# Substitutions in a minibinder against a maleylpyruvate isomerase family enzyme

The target was a mycothiol-dependent enzyme of the maleylpyruvate isomerase family, from Micrococcales. Its site was a largely helical surface that mixed hydrophobic side chains with histidines and charged groups.

Target sequence: MAARTDLVTDPAITASLLLARRGQAYFSRKLNELADADFEEPSLLTGWDRRHLIAHVGLNARAVTRLVEWAATGIETPMYSSPAARVEEIAFSATLPPQALRNLSDHAAIHLTVEWRDLPEEAWDHEVRTAQGRVVPVSETVWMRTREVWIHAVDLGNGGRFEDFPSELLDALLADVLRMWDRRREAEGLPLFLLEPLDRVAVTPPAAHPGAVTLRGTAAALTRWATGRGTQGVSTSTGGPAPRAPRWL

Starting binder, 68 residues: MSLFDFSPEQLLQMSKKQQKVLDKMYFALYEYASKDKAKAYKLMKAVPEIEDEEELEELLEEFIEAVE

In silico complex, binder last:
């Protein structure tokens, strides 16, 4: 019985599923290290304690699962019914006792990975719509979830670190942040940021960008900075302090 | 809504016996091919409605047959 093999054979999707599943394991390990009493403590996200963060991560798996089910069935099932419904569901779920929050998180993650496992090869290109209104192939859900589980494992505040992230994840996160900033740069007046990882063979963009801000640090430090999680180990090319990173999402 | 998403109210009100059976169901769903996944999801949705331990165990056995 080939019970646990993904139906998809596309190597790019298979690699992305591995990264998402490793991220879920990383998040689950950090969650399991918390005692129930620790759930009342703040997360590293301003305004959210660990209860809110755990509720958000579990409910995100449910929302992403609705997109995978949409691709599988052809019947539209949105991530959330409205932005207000999302906010209310997180707030209510954050009041659940710790064991119920653990169950929400663990069960929703299993449901999601099972729906990815069982999604037929031909369905992976099916278009769905994200909560922000972007029309994307359902394969994008894998990246959406990867960002959630890896980043929020750090945000739990009990020892997760960007230095634990696989090298390819750091590169993908940096590329994603830069892409999101580029989309908004003109409309929001954002500077052009050029990133120089000290622990990579640099792929240097053209130097002819007046007003660009060049930042240096390890890939992990740059990713921490770019995602708004701190400035340690990052400096400008002239040795000055890193500016505040614009919002990622 | 997902095929078998439990509401926050249902999550709050599940007994320890219901939680244990549901955990085993999720593990089996992950472990096996989920041959009759629609039936499996229907059986999962029944868990909050069953308080009797023997009925829960019978439900779990039926679930295992559906996914294995």
């Amino acid at each position: 019985m080939a019970a646990r093999t993904d139906l998809v054979t596309d190597p790019a999707i298979t690699a992305s599923l591995l990264l998402a599943r490793r991220g879920q394991a990383y998040f689950s390990r950090k969650l399991n290290e918390l005692a129930d009493a620790d759930f009342e403590e703040p997360s590293l996200l301003t305004g959210w304690d660990r209860r809110h963060l755990i509720a958000h991560v579990g409910l995100n798996a449910r929302a992403v699962t609705r997109l995978v089910e949409w691709a599988a069935t052809g019947i539209e099932t949105p991530m959330y019914s409205s932005p207000a419904a999302r906010v209310e569901e997180i707030a209510f779920s954050a009041t659940l006792p710790p064991q119920a929050l653990r169950n929400l998180s663990d069960h929703a993650a299993i449901h999601l990975t099972v729906e990815w496992r069982d999604l037929p090869e031909e369905a992976w290109d099916h278009e769905v719509r994200t909560a922000q209104g972007r029309v994307v192939p359902v394969s994008e859900t894998v990246w959406m979830r990867t960002r959630e589980v890896w980043i929020h494992a750090v945000d739990l505040g009990n020892g997760g670190r960007f230095e634990d992230f696989p090298s390819e994840l750091l590169d993908a996160l940096l590329a994603d942040v830069l892409r999101m900033w580029d989309r908004r740069r003109e409309a929001e007046g954002l500077p052009l940021f050029l990133l120089e990882p000290l622990d990579r063979v640099a792929v240097t963009p053209p130097a002819a960008h007046p007003g660009a801000v060049t930042l240096r640090g390890t890939a992990a430090a740059l990713t921490r900075w770019a995602t708004g999680r701190g400035t340690q180990g990052v400096s400008t090319s002239t040795g000055g302090p890193a500016p505040r990173a614009p919002r990622w999402l | 809504m997902s095929l078998f998403d439990f509401s926050p109210e249902q999550l709050l009100q599940m007994s320890k016996k219901q939680q244990k059976v549901l955990d085993k169901m999720y593990f089996a769903l992950y472990e096996y091919a989920s041959k009759d996944k629609a039936k499996a999801y229907k059986l999962m949705k029944a868990v909050p409605e069953i308080e009797d331990e023997e009925e829960l165990e019978e439900l779990l056995e039926e679930f295992i047959e559906a996914v294995e």

Every structure and binding effect described here, however plausible, was computed rather than measured. Each step modified the incumbent, meaning the best design up to that point.

## Step 1: aspartate 5 to tyrosine

Asp5, in the binder's N-terminal loop, lay against target Arg62 and formed salt bridges with it and Arg66. Compared with the incumbent, the binder carrying tyrosine showed a predicted loss of affinity and was dropped. Tyr5 still leaned on Arg62, but a neutral ring cannot balance the arginines' charge, which probably explained the loss.

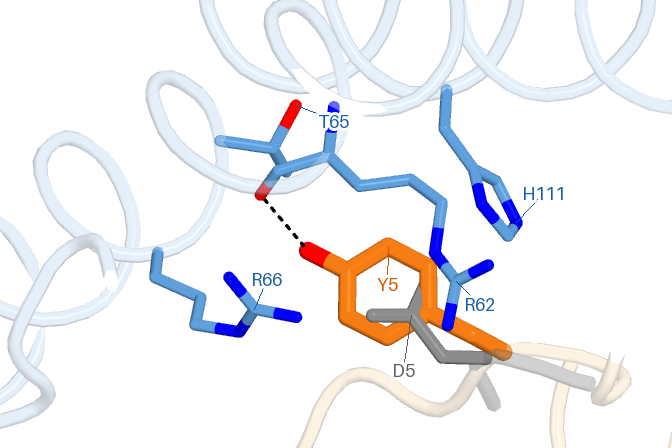
Aspartate 5 to tyrosine, with the old side chain gray, the new one orange, and target Arg62, Thr65, Arg66 and His111 blue. Only one of the repeated predictions is pictured each time, with dashes for its possible hydrogen bonds; the discussion ignores those that don't recur across predictions.

## Step 2: leucine 29 to serine, tyrosine 32 to tryptophan

Binder Leu29, in helix 2, rested on target Val114. Both it and Tyr32, in the following loop, made backbone hydrogen bonds to target Arg117. The variant's modelled engagement faded sharply, and the incumbent stayed. No reliable binding geometry emerged, so there were no new contacts to interpret. Either losing the hydrophobic leucine or adding a bulkier ring could have been responsible.

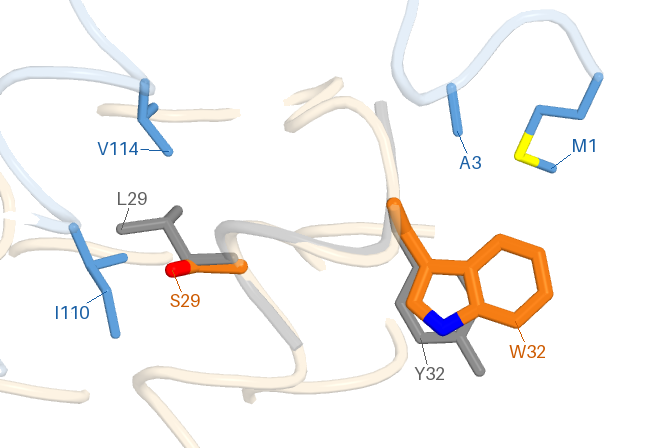
Leucine 29 to serine and tyrosine 32 to tryptophan, laid onto the earlier design's pose, with target Met1, Ala3, Ile110 and Val114.

## Step 3: serine 2 to tyrosine, tyrosine 26 to threonine

The binder's loop residue Ser2 grazed target Glu69, while Tyr26 in helix 2 lay across target His107 and Ile110. With these substitutions, the computed association seemed to deteriorate badly, and neither was kept. Tyr2 found no lasting partner, and Thr26 touched the same residues as before. Threonine presumably covered them less fully than a ring, though the two effects were not separated.

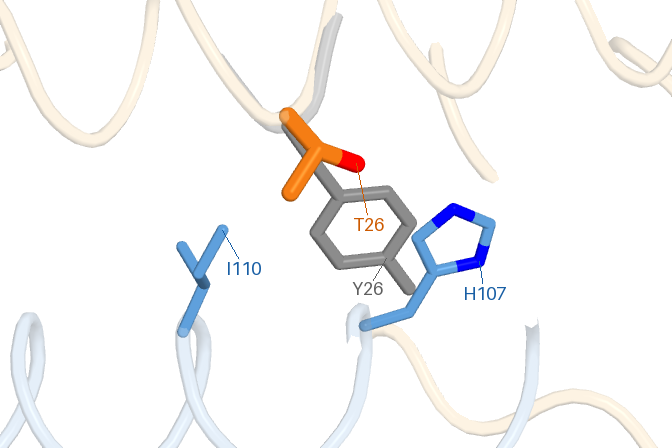
Tyrosine 26 to threonine, with target His107 and Ile110.

## Step 4: leucine 3 to phenylalanine

Leu3, in the binder's N-terminal loop, only brushed target Glu69. The binder bearing phenylalanine was predicted to stick better than the incumbent, and replaced it. Phe3 had no consistent target partner in this model, so the contacts did not explain the gain.

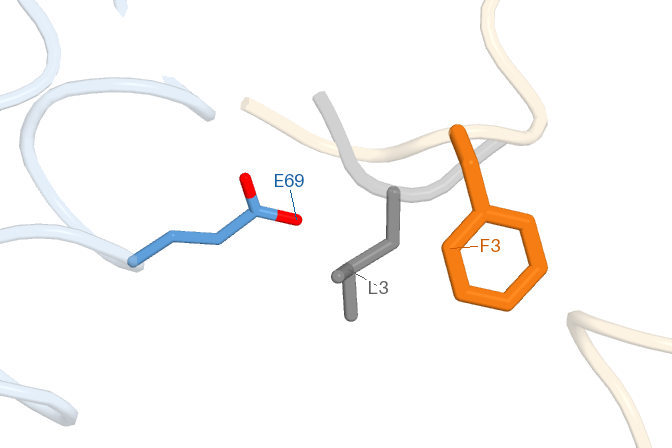
Leucine 3 to phenylalanine, with target Glu69.

## Step 5: phenylalanine 4 to leucine, phenylalanine 6 to isoleucine

In the same loop, Phe4 sat against target His111, and Phe6 made a backbone hydrogen bond to target Arg62. For this variant the prediction was a gain in affinity, and both substitutions were carried forward.

The new residues preserved those contacts. Elsewhere, binder Phe3 reached target Thr73 and binder Tyr41 settled on target His111, while binder Asp5 lost its packing against Arg62. Smaller side chains may have let the loop seat differently, but neither could be credited alone.

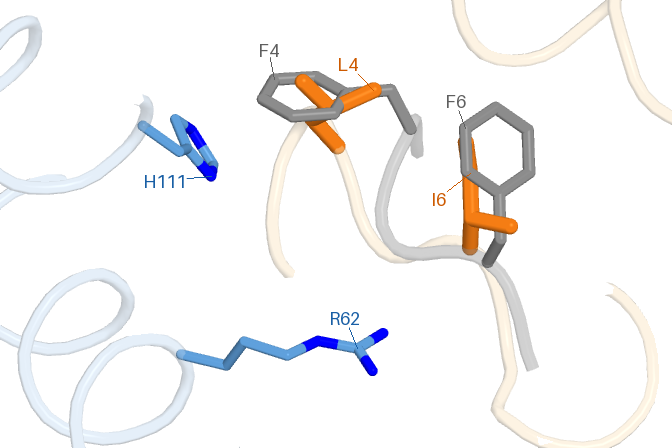
Phenylalanine 4 to leucine and phenylalanine 6 to isoleucine, with target Arg62 and His111.

## Step 6: aspartate 23 to asparagine, phenylalanine 27 to lysine

In binder helix 2, Asp23 hydrogen-bonded to target His107, whereas Phe27 had no regular target partner. Relative to the incumbent, the double variant showed a computed gain in affinity and took its place.

Asn23 kept the hydrogen bond, Lys27 likewise lacked a regular partner, and binder Phe3 picked up target Glu115. The neutral amide may have avoided repulsion from nearby target Asp106, and lysine may have suited a position outside the interface. Their shares were unresolved.

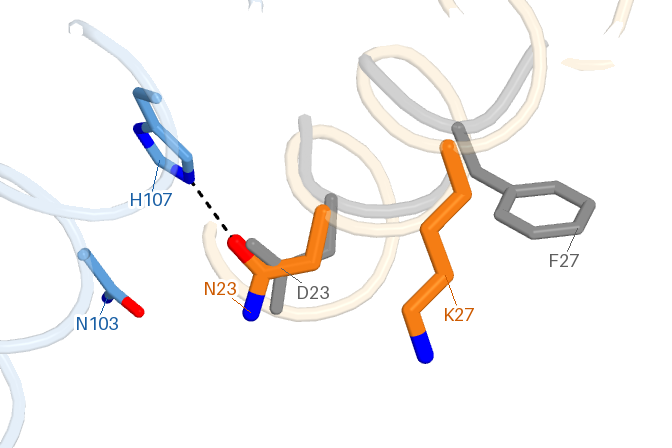
Aspartate 23 to asparagine and phenylalanine 27 to lysine, with target Asn103 and His107.

## Step 7: isoleucine 6 to methionine, leucine 11 to tyrosine

The binder's loop residue Ile6 now just skimmed target Arg62, and Leu11 in helix 1 rested on target Leu104. This variant's predicted engagement fell steeply, and it was discarded.

Met6 made a backbone hydrogen bond to Arg62. Tyr11 lay against target Asn103 and His107 instead of Leu104, hydrogen-bonding to Asn103. Binder Gln19 lost its own bond to that asparagine, binder Pro8 moved from target Phe92 to Leu96, and binder Leu12 came off Leu96. The larger ring may have pushed helix 1 out of position.

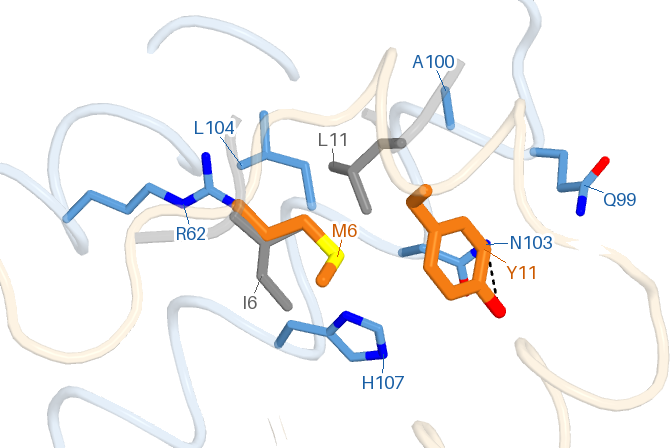
Leucine 11 to tyrosine and isoleucine 6 to methionine, with target residues including Arg62, Asn103, Leu104 and His107.

## Step 8: leucine 4 to proline, isoleucine 6 to leucine

In the binder's N-terminal loop, Leu4 contacted target His111, and Ile6 lightly touched target Arg62. With this pair, the modelled association seemed to weaken, so the incumbent stood. Leu6 made a backbone hydrogen bond to Arg62, but Pro4 had no stable partner. Binder Ser2 lost a hydrogen bond to target Glu69, and binder Phe3 left Glu69 and Thr73 for His111. Proline's restricted backbone may have redirected the loop.

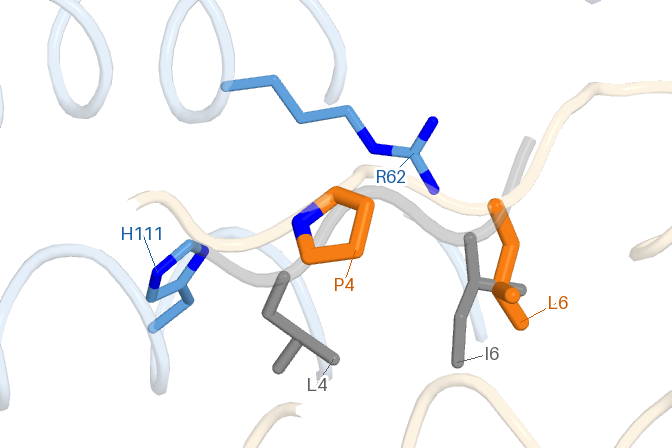
Isoleucine 6 to leucine and leucine 4 to proline, with target Arg62 and His111.

## Step 9: serine 7 to glutamate, leucine 29 to glutamine

Binder Ser7, in the loop before helix 1, grazed target Arg62, while Leu29 in helix 2 engaged target Val114 and Arg117. The binder bearing both substitutions was expected to stick far worse than the incumbent and was set aside. Glu7 came close to target Glu89, suggesting repulsion. Gln29 kept the leucine's contacts, but its polar amide was probably a poorer partner for valine.

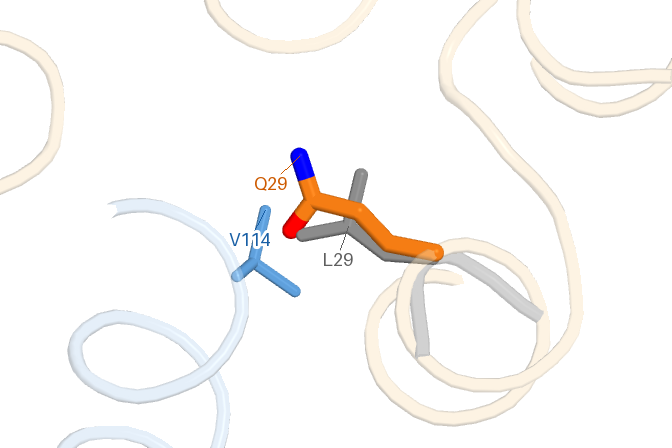
Leucine 29 to glutamine, with target Val114.

## Step 10: aspartate 5 to glutamate, lysine 37 to leucine

The binder's loop residue Asp5 formed a salt bridge with target Arg62, as did Lys37 in helix 3 with target Glu115 and Asp118. The computed result was a large loss of affinity, leaving the incumbent in place. Glu5 paired with target Arg66 instead, and Leu37 lay against target Val114. That hydrophobic contact probably could not replace the lysine's salt bridges, although the longer acid may also have hurt.

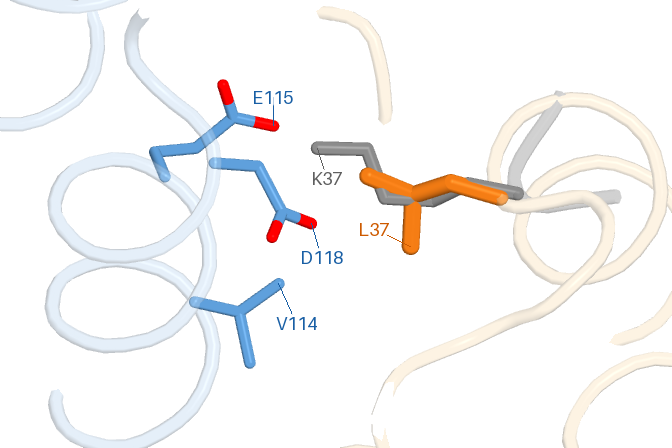
Lysine 37 to leucine, with target Val114, Glu115 and Asp118.

## Step 11: proline 8 to alanine, asparagine 23 to aspartate

Binder Pro8, in helix 1, sat on target Phe92, and Asn23 in helix 2 hydrogen-bonded to target His107. Against the incumbent, this variant showed a predicted loss of affinity and was not retained. Both contacts survived, but the restored Asp23 lay near target Asp106. Repulsion there would fit step 6, though losing proline's rigidity could also have contributed.

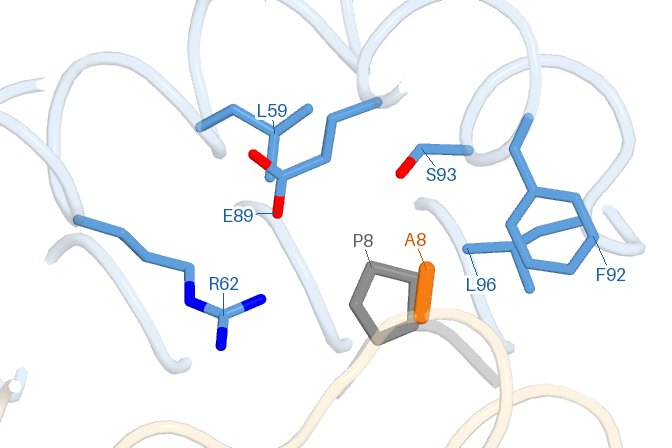
Proline 8 to alanine, with target residues including Glu89, Phe92 and Leu96.

## Step 12: phenylalanine 3 to leucine, proline 8 to phenylalanine

By now the binder's loop residue Phe3 touched target Glu69, Thr73 and Glu115, with a backbone hydrogen bond to Glu69. Pro8 in helix 1 still met target Phe92. The variant's modelled engagement faded, and the incumbent remained.

Leu3 scarcely reached Glu69. Phe8 spread over target Phe92, Ser93 and Leu96, while binder Glu9 lost contact with Phe92. Reversing step 4 plausibly cost affinity, and the wider contact at position 8 did not rescue it.

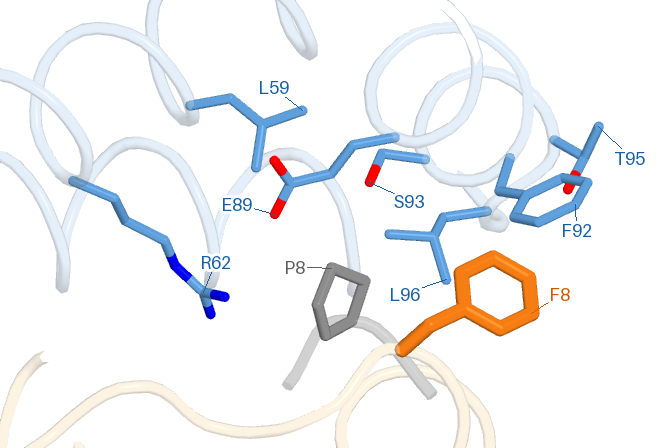
Proline 8 to phenylalanine, with target residues including Phe92, Ser93 and Leu96.

## Step 13: glutamine 19 to glutamate

Binder Gln19, in helix 2, hydrogen-bonded to target Asn103. The binder bearing glutamate was predicted to stick about as well as the incumbent, which stayed. Glu19 kept the bond and also rested against Asn103. Both side chains have similar reach and can accept a hydrogen bond, which probably explained the tolerance.

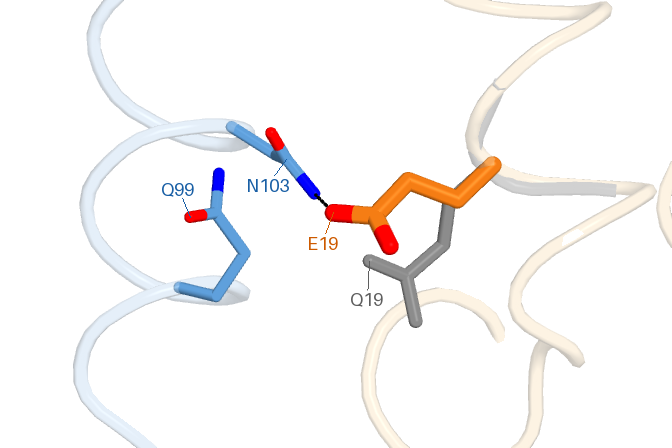
Glutamine 19 to glutamate, with target Gln99 and Asn103.

## Step 14: leucine 4 to arginine, leucine 22 to glycine

The binder's loop residue Leu4 lay on target His111, and Leu22 in helix 2 on target His107. With these substitutions, the computed association seemed to deteriorate, and both were dropped.

Arg4 formed a salt bridge with target Glu69, and binder Asp5 and Tyr41 gained hydrogen bonds to His111. However, binder Phe3 lost target Glu69 and Thr73, and Gly22 hardly touched His107. Lost packing, perhaps along with glycine's tendency to loosen helices, apparently outweighed the new polar contacts.

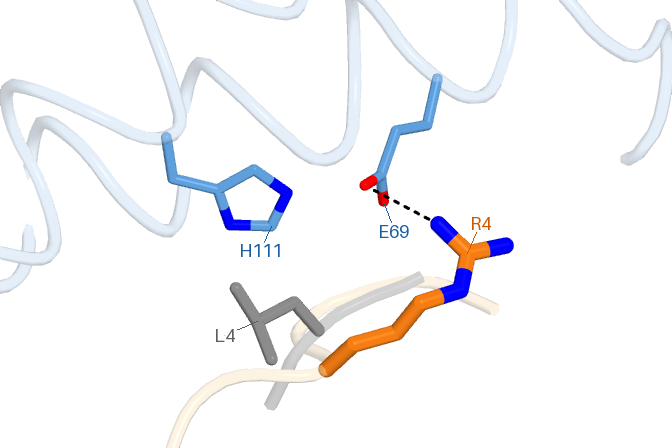
Leucine 4 to arginine, with target Glu69 and His111.

## Step 15: tyrosine 26 to asparagine

Binder Tyr26, in helix 2, covered target His107 and Ile110. The variant's predicted engagement dropped sharply, and the tyrosine was kept. Asn26 hydrogen-bonded to His107 and still touched Ile110, but binder Asn23 lost its bond to His107, and binder Phe3 lost packing against target Glu69 and Glu115. This single substitution suggested, in line with step 3, that a small polar group could not replace the ring's broad surface.

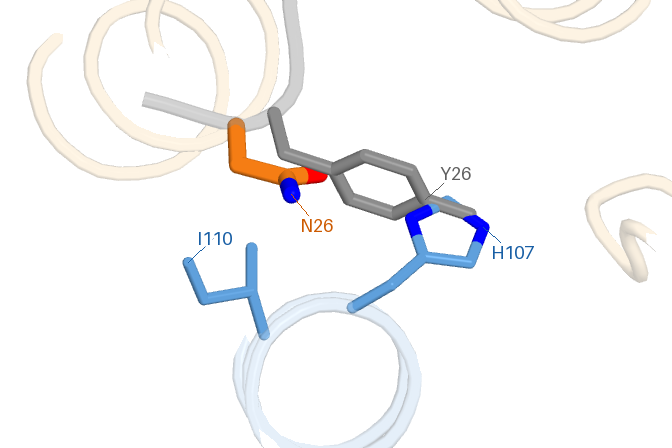
Tyrosine 26 to asparagine, with target His107 and Ile110.

## The final design and what this target wanted

The best design came from step 6 and was predicted to bind far better than the start, with a confidently modelled interface. It carried leucine 3 to phenylalanine, phenylalanine 4 to leucine, phenylalanine 6 to isoleucine, aspartate 23 to asparagine and phenylalanine 27 to lysine.

Final sequence: MSFLDISPEQLLQMSKKQQKVLNKMYKALYEYASKDKAKAYKLMKAVPEIEDEEELEELLEEFIEAVE

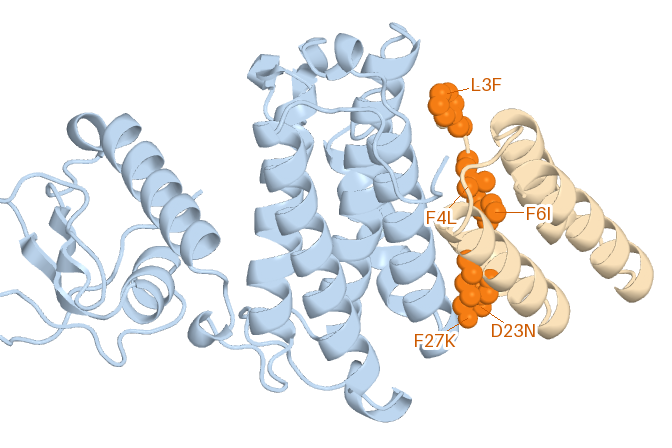
The whole final complex, with the target pale blue, the binder pale orange and the side chains that differ from the start as orange spheres.

The predictions favored a hydrophobic face on binder helix 2, with an aromatic ring at 26 over target His107 and Ile110, and leucines at 22 and 29 against target His107 and Val114. Nearer the binder's N-terminus, they favored phenylalanine at 3, leucine at 4 on target His111, proline at 8 on target Phe92 and leucine at 11 on target Leu104.

Among the binder's polar positions, they favored aspartate at 5 for target Arg62, lysine at 37 for target Glu115 and Asp118, and a neutral hydrogen-bonding group at 23. Position 19 accepted glutamine or glutamate. Only positions 3, 5, 19 and 26 were tested alone, so the other preferences were less certain.

The predictions argued against placing acids near target Glu89 or Asp106, shrinking the hydrophobic residues of helix 2 that met the target or making them polar, and putting proline at binder position 4 or a bulky ring at 11. New contacts often failed to pay for the established ones they displaced.